Student: How does a nanobody grip a site where greasy helical side chains sit beside negatively charged glutamates? The target is a PqqD family protein from Nocardioides.

Target sequence: MRIDDTTTLRRNPSALGTSTGDTMVLLDERGEYLELNPVGVSVWECLEQPTTFGALVLLLATEYGAAAAQVRGDVLPFLDELAERGLVLLT

Starting nanobody: QVQLVESGGGLVQAGGSLRLSCAASGFTFSTTNMGWYRQAPGKQRELVAAIGSRGNTNYADFVKGRFTISRGNAKNTVYLQMNSLSVEDTAVYYCATINLRRASPDKRNYWGQGTQVTVSS

A model of the two together, with the target as the first chain:
Amino acid sequence: MRIDDTTTLRRNPSALGTSTGDTMVLLDERGEYLELNPVGVSVWECLEQPTTFGALVLLLATEYGAAAAQVRGDVLPFLDELAERGLVLLT
Amino acid sequence: QVQLVESGGGLVQAGGSLRLSCAASGFTFSTTNMGWYRQAPGKQRELVAAIGSRGNTNYADFVKGRFTISRGNAKNTVYLQMNSLSVEDTAVYYCATINLRRASPDKRNYWGQGTQVTVSS
């Protein structure tokens, strides 16, 4: 894995998004839409400010009452997709 | 207005203990998730511990076993008990709300002013 607990995640400032109730739609750099389910929206909201992956996992685990290991497994592939689409920047 | 006021910081020798408190007002404390963050000089602010409104707790790997987050809903207060402190724990400690769902403008996260913790060797 290229993302570890110390990796800082941030929104690409050029990413465009619009909310639709409990969901959100993002426009990636290829002009394709990505719809976020409620958990995806929570991830995106966490990244309003730069946030490490470790902190993101702990915040989501606290919010949803879930084990950190489960959150890690669920969220990592989604973050990889956001990074691949240029919606999230890694440092 | 929302107000978070940290207290309990200070100078302590390595191996010592401190208890931080964060008095909260201006929002419904019992249904709000809370966290402690810290920022050392030249470093990014980092999550130390989080506590859900149901009392569920999560700790950053670097503090597990030494620190305990707790809450007193009757006193609208969140606590951080810090034991076995080392020089690496020196930082300004901040209390904050944790809200990952923005259904309304009043659901933003709020931060206290911080309290200094200094650990001498």

Tutor: It has to cover the nonpolar patch while offering the charges polar partners. Initially, binder Leu47, Ile98 and Leu100 gather around target Leu59, while two arginines in the CDR3 loop meet the glutamates. Numbering runs sequentially along each chain, not by an antibody scheme. All structures and outcomes here are computed rather than measured, so they may be mistaken.

Student: The first trial is N33A/R101M/R102E. Binder Asn33 hydrogen-bonds to target Glu63, Arg101 forms a salt bridge with it, and Arg102 pairs with target Glu45 and Glu48. Worth it?

Tutor: Probably not; binding is predicted to fall sharply, and no reliable pose emerges. Removing positive charges and adding a negative one likely suits this acidic surface poorly, though no single change can be blamed. The starting design remains the template, the best so far, on which each trial builds.

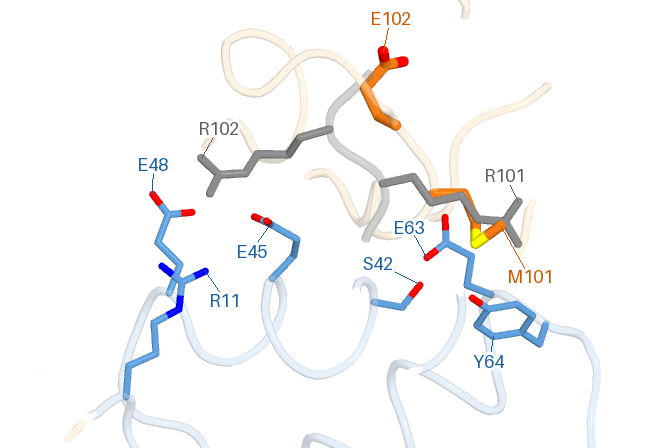
R101M/R102E near target Glu45, Glu48 and Glu63, with old side chains gray, new ones orange and target residues blue. Only one of the repeated predictions is pictured each time, with dashes for its possible hydrogen bonds; only those that persist from model to model count as bonds in the text.

Student: How does K107H affect recognition? Binder Lys107, in CDR3, has no lasting contact with the target.

Tutor: Predicted recognition improves, and His107 joins the template. The histidine makes no consistent contact either, so the contacts don't explain the gain.

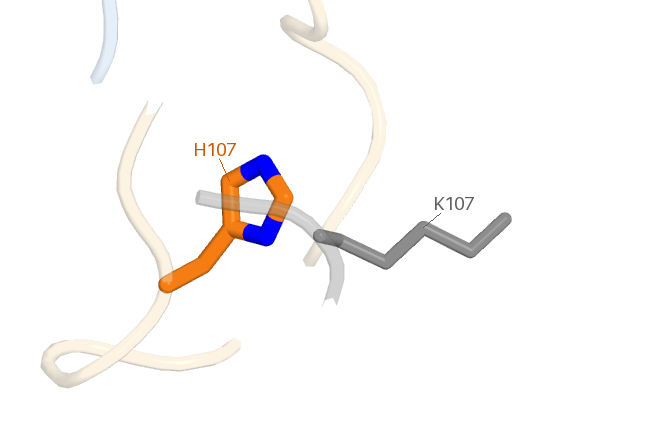
K107H, with the old binder laid onto the new pose and no target residue close enough to draw.

Student: Is L100N a help, a hindrance or neither? Binder Leu100 lies against target Ser42, Cys46, Leu59, Leu60 and Glu63, and its backbone hydrogen-bonds to Ser42.

Tutor: Neither, really, by the predictions, so the template keeps leucine. Asn100 only grazes target Glu45. Binder Asn33 and Arg101 lose hydrogen bonds to target Glu63, but binder Asn99 gains one, which may help compensate.

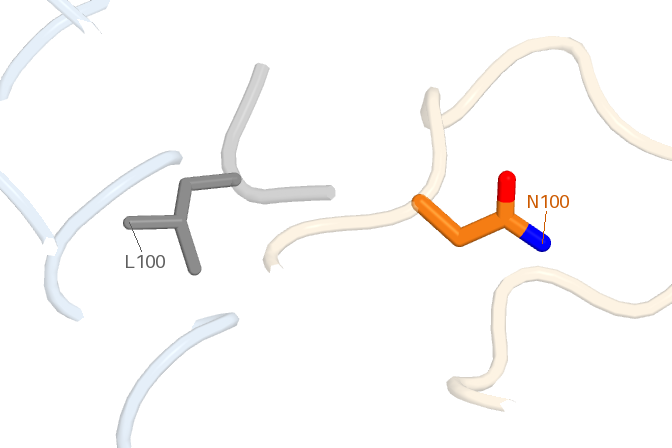
L100N, with the old binder laid onto the new pose and no target residue within drawing range.

Student: What about T57A? Binder Thr57, in CDR2, has no regular partner on the target. Is it worthwhile?

Tutor: Probably not; weaker binding is expected, so threonine stays. Ala57 finds no partner either, while binder Arg101 loses its hydrogen bond to the backbone of target Glu63 and its contact with Tyr64. Perhaps threonine, which favors extended backbones, supports the binding surface indirectly.

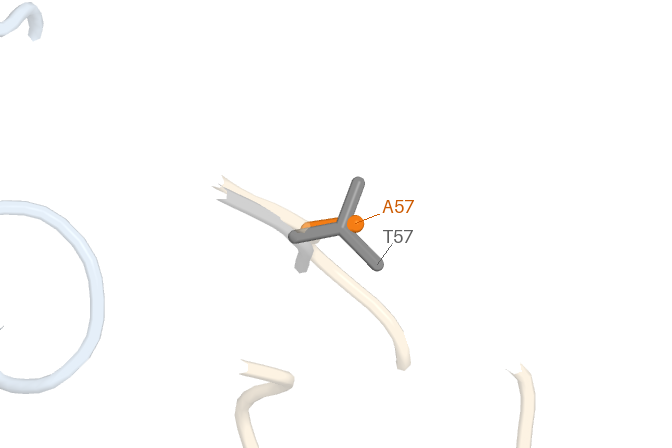
T57A, with no target residue near enough to draw.

Student: Binder Ile98, in CDR3, rests against target Leu59. What does I98S do to recognition?

Tutor: Modelled recognition suffers, and the template is unchanged. Serine hardly reaches that leucine, and binder Arg101 again loses its bond to the target backbone. A small polar side chain probably leaves the greasy patch poorly covered.

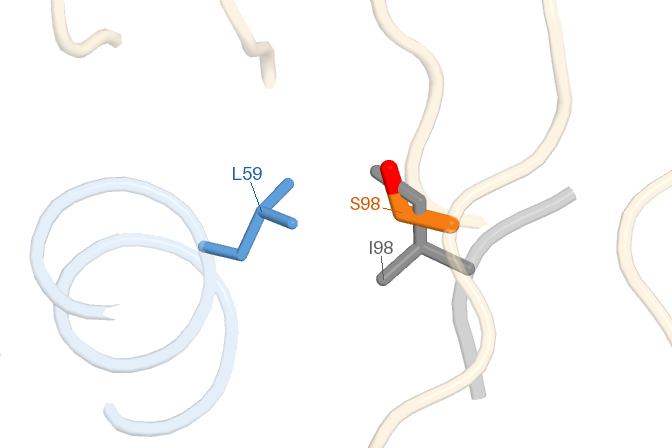
I98S beside target Leu59.

Student: Your verdict on R101K? Binder Arg101 leans on target Glu63 and Tyr64, with both a salt bridge to Glu63 and a hydrogen bond to its backbone.

Tutor: Neither help nor hindrance is predicted, and arginine stays. Lysine still touches both residues but loses the bridge and the bond, while binder His107 gains contact with target Glu45. A long, positive side chain may be enough here, even without those particular links.

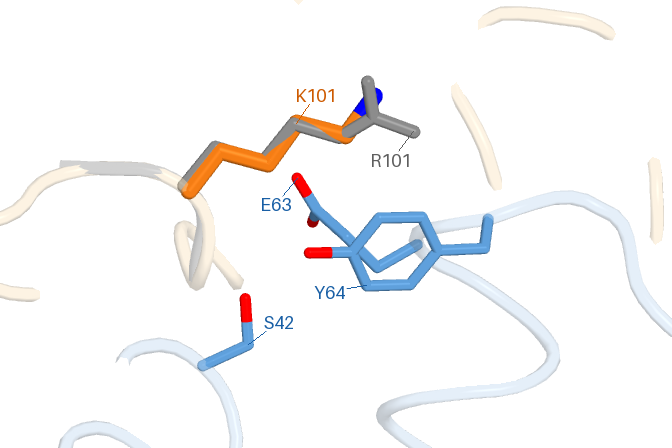
R101K with target Ser42, Glu63 and Tyr64.

Student: Binder Ser104, in CDR3, just brushes target Ser19. Is S104T worth making?

Tutor: Not for binding; no difference is expected, so the template keeps serine. Threonine holds no contact, suggesting that this position contributes little in this pose.

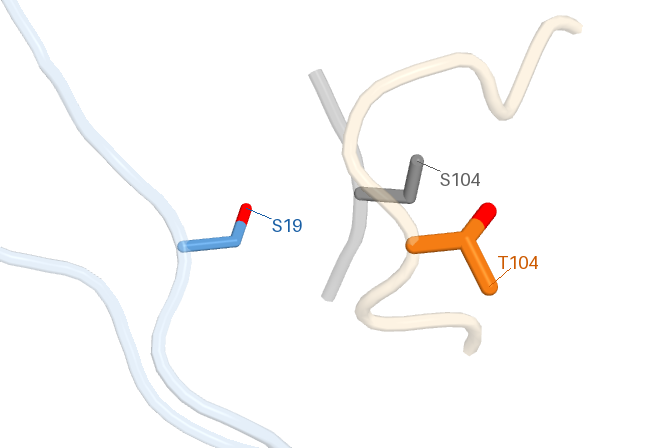
S104T near target Ser19.

Student: Could you explain how N56H affects recognition? Binder Asn56, in CDR2, hydrogen-bonds to the backbone of target Thr62.

Tutor: Recognition is predicted to suffer, so the change is dropped. Histidine keeps the bond and settles against target Thr62 and Gly65, and binder Asn33 also gains contact with that threonine. The added contacts don't explain the loss, though a ring may fit awkwardly at the end of the target helix.

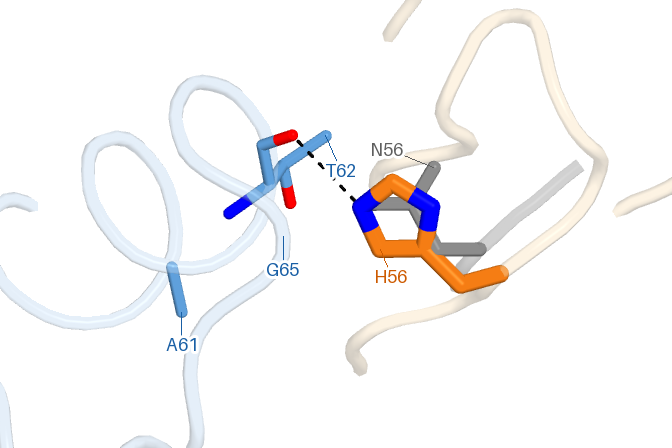
N56H with target Ala61, Thr62 and Gly65.

Student: Does N33S/P105S help or hinder? Binder Asn33, in CDR1, hydrogen-bonds to target Glu63, and binder Pro105, in CDR3, skims target Ser19.

Tutor: A help, as modelled, and both changes enter the template. Ser33 keeps the hydrogen bond, while Ser105 has no stable contact. A shorter donor or a more flexible loop might be responsible, but this trial cannot separate them.

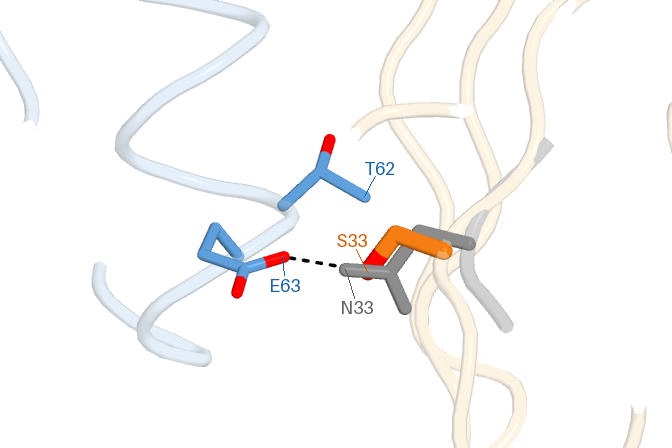
N33S beside target Thr62 and Glu63.

Student: I'm thinking about N56Y, again replacing the binder asparagine that bonds to the backbone of target Thr62. Worth it?

Tutor: Probably not; a large fall in binding is predicted, and Asn56 stays. Tyrosine lies against target Gly65 but loses the hydrogen bond. Together with histidine, it suggests that this spot prefers a compact polar group to a ring.

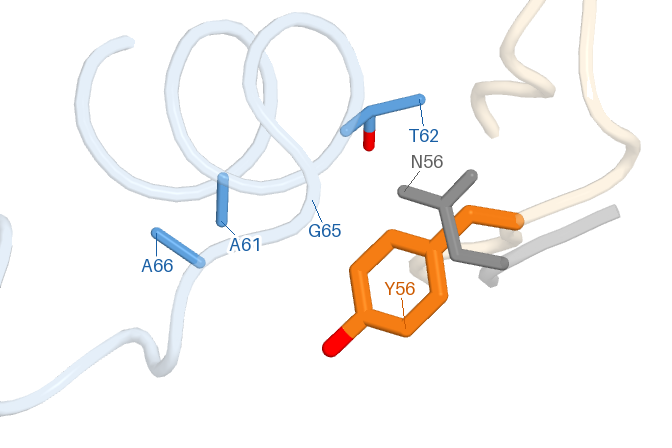
N56Y with target Ala61, Thr62, Gly65 and Ala66.

Student: How does recognition respond to G52P/R101G? Binder Gly52, in CDR2, lightly touches target Thr62, and binder Arg101 engages target Glu63 and Tyr64.

Tutor: It suffers badly in the prediction, leaving the template as it is. No dependable pose is found. Proline could distort CDR2, and glycine removes the positive side chain, so either or both may be responsible.

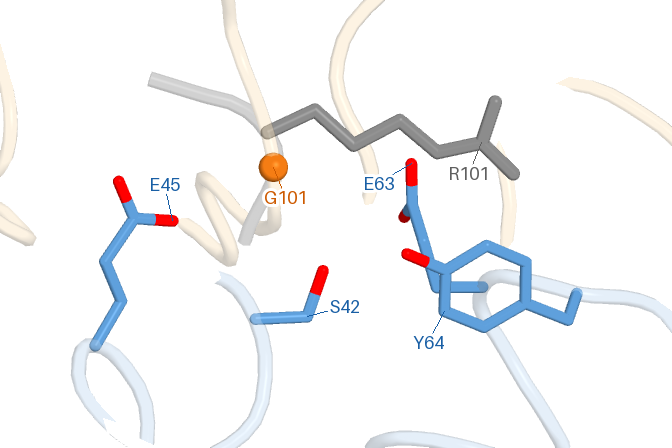
R101G with target Ser42, Glu45, Glu63 and Tyr64.

Student: What is the verdict on N58D/Y59A in CDR2? Binder Asn58 sits against target Leu58 and hydrogen-bonds to Thr62, while binder Tyr59 scarcely meets that leucine.

Tutor: A major predicted hindrance, so neither change is kept. Those contacts persist, and binder Arg108 even gains a salt bridge to target Glu48, so contacts alone don't account for it. Extra negative charge near an acidic target may be costly, or the tyrosine may support the binder's own structure.

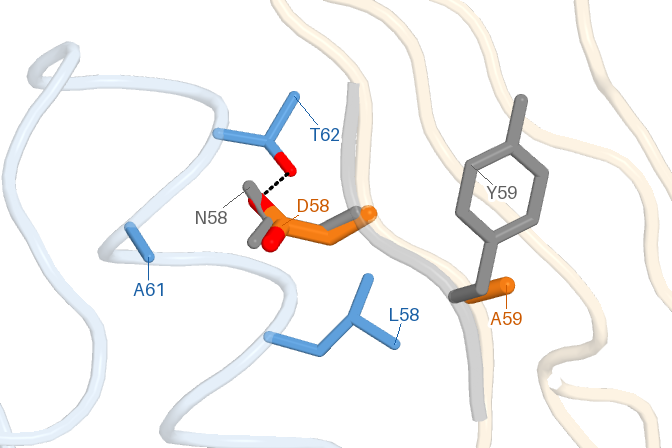
N58D/Y59A near target Leu58, Ala61 and Thr62.

Student: Would R101F pay off? It replaces the binder arginine that pairs with target Glu63 and rests on Tyr64.

Tutor: Probably not; computed binding drops steeply, and arginine stays. Phenylalanine touches both residues without the polar links, and binder Leu100 loses contact with target Glu45. Lysine also lacks those links yet is tolerated, so positive charge is the likelier requirement, although shape may matter too.

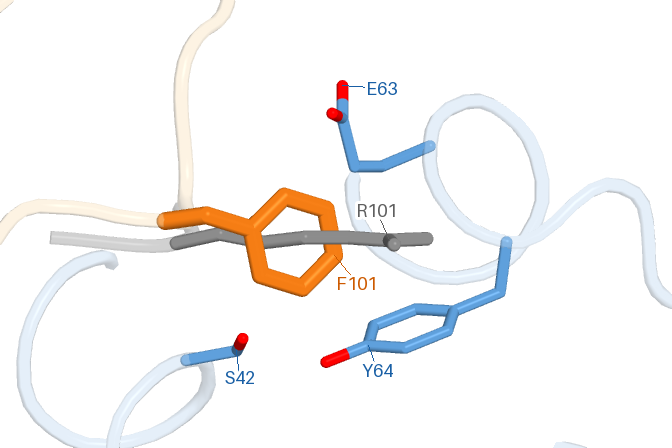
R101F with target Ser42, Glu63 and Tyr64.

Student: Binder Ala50, in CDR2, nestles against target Thr62. What happens to recognition with A50T?

Tutor: It is expected to suffer, so the template keeps alanine. Thr50 adds a hydrogen bond to target Thr62, and the backbone of binder Leu100 gains one to target Glu63. However, Leu100 loses target Glu45, and binder Arg101 loses its salt bridge. The extra bulk may nudge the interface out of its preferred fit.

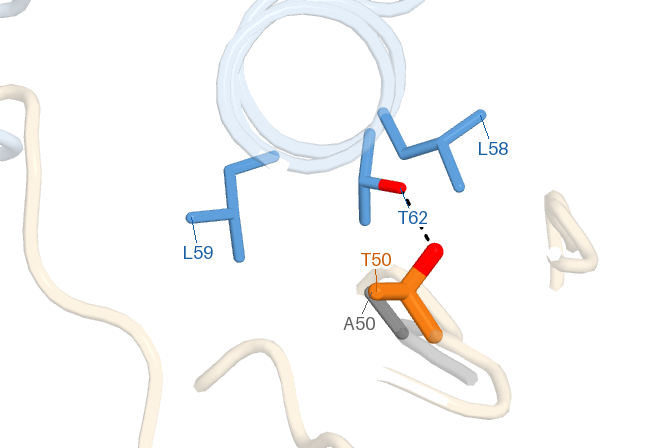
A50T beside target Leu58, Leu59 and Thr62.

Student: Help, hindrance or neither for N56S/R101N? Binder Asn56 bonds to the backbone of target Thr62, and binder Arg101 meets target Glu63 and Tyr64.

Tutor: A severe hindrance is predicted, so the template keeps both residues. No convincing pose remains. Losing the positive charge would fit the earlier trials, but serine may also be too short to reach the target backbone.

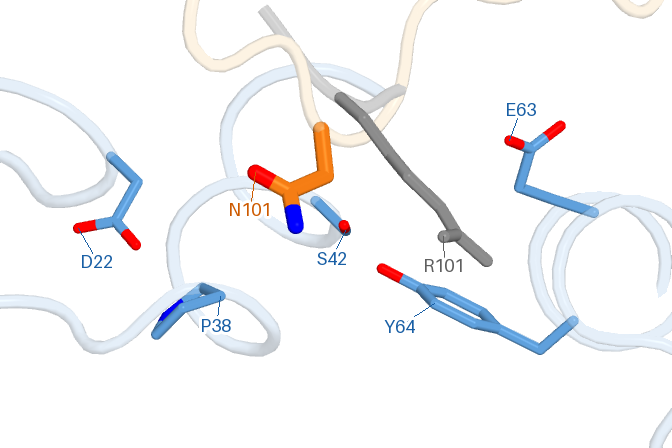
R101N with target Ser42, Glu63 and Tyr64.

Student: Is L100N/S104D/N109P in CDR3 worth making? Binder Leu100 touches target Ser42, Glu45, Cys46, Leu59, Leu60 and Glu63. Binder Ser104 and Asn109 only graze target Ser19 and Glu48, respectively.

Tutor: Probably, yes. A gain in binding is predicted, and all three join the template. The pose shifts: the Asn100 backbone hydrogen-bonds to target Glu45, Pro109 lies against target Glu45 and Glu48, and Asp104 has no lasting partner. Binder His107 now reaches target Met24 and the Gly21 backbone, while binder Asp61 no longer sits near the like charge of target Asp5. L100N alone is neutral on an earlier template, so the gain may come from the combination reshaping the loop.

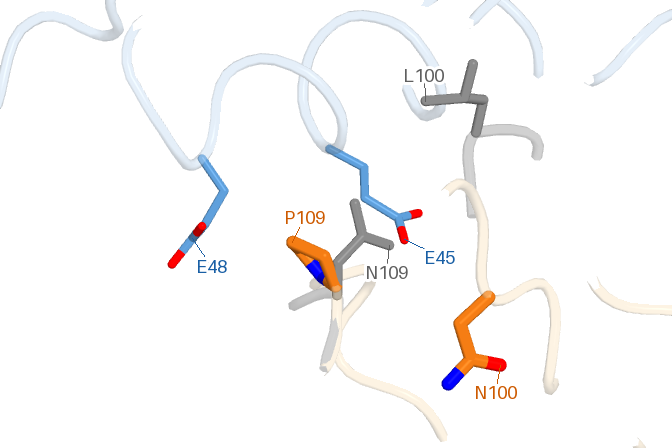
L100N/N109P near target Glu45 and Glu48, with the old binder laid onto the new pose.

Student: How does N99R/R108Q affect recognition? In CDR3, binder Asn99 hydrogen-bonds to target Ser42 and touches Glu63, while binder Arg108 brushes target Glu45.

Tutor: Predicted recognition suffers greatly, and the template stands. Arg99 loses target Ser42 and hardly meets Glu63, while Gln108 holds no contact. Binder Asn100 loses its bond to target Glu45, and binder His107 lets go of target Gly21 and Met24. Arginine may be too long for this loop arrangement, but the two changes cannot be separated.

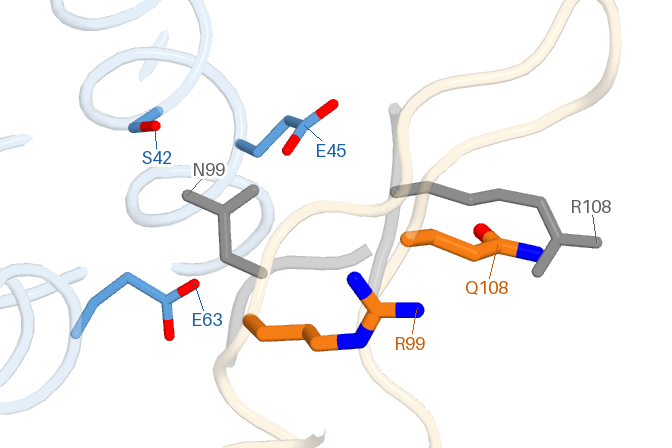
N99R/R108Q with target Ser42, Glu45 and Glu63.

Student: Which design is best overall?

Tutor: The one carrying N33S/L100N/S104D/P105S/K107H/N109P. It is predicted to bind far better than the start, with a confidently modelled interface.

Final nanobody: QVQLVESGGGLVQAGGSLRLSCAASGFTFSTTSMGWYRQAPGKQRELVAAIGSRGNTNYADFVKGRFTISRGNAKNTVYLQMNSLSVEDTAVYYCATINNRRADSDHRPYWGQGTQVTVSS

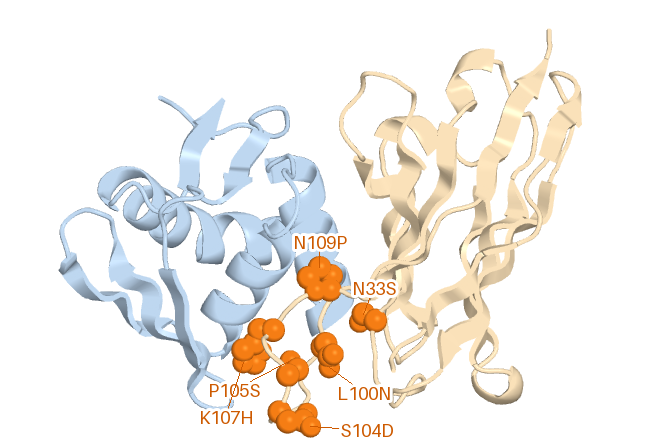
The whole final complex, target pale blue and binder pale orange, with side chains that differ from the start as orange spheres.

Student: So what does this target want from a binder?

Tutor: The predictions favor nonpolar cover for target Leu59, supplied by binder Leu47 and Ile98. Around target Thr62, they favor the binder's small Ala50 and its neutral hydrogen-bonding Asn56 and Asn58. Target Glu63 is best served by a donor such as binder Ser33 and a long, positive side chain at binder position 101.

In the final pose, binder Asn99 and the Asn100 backbone bond to target Ser42 and Glu45, respectively. Binder His107 reaches target Gly21 and Met24, while binder Pro109 and Trp111 meet target Glu48.

The predictions argue against rings at binder position 56, extra bulk at 50, alanine at 57, serine at 98 and an uncharged residue at 101. They seem to reward overall fit, since several changes that add contacts still fare worse.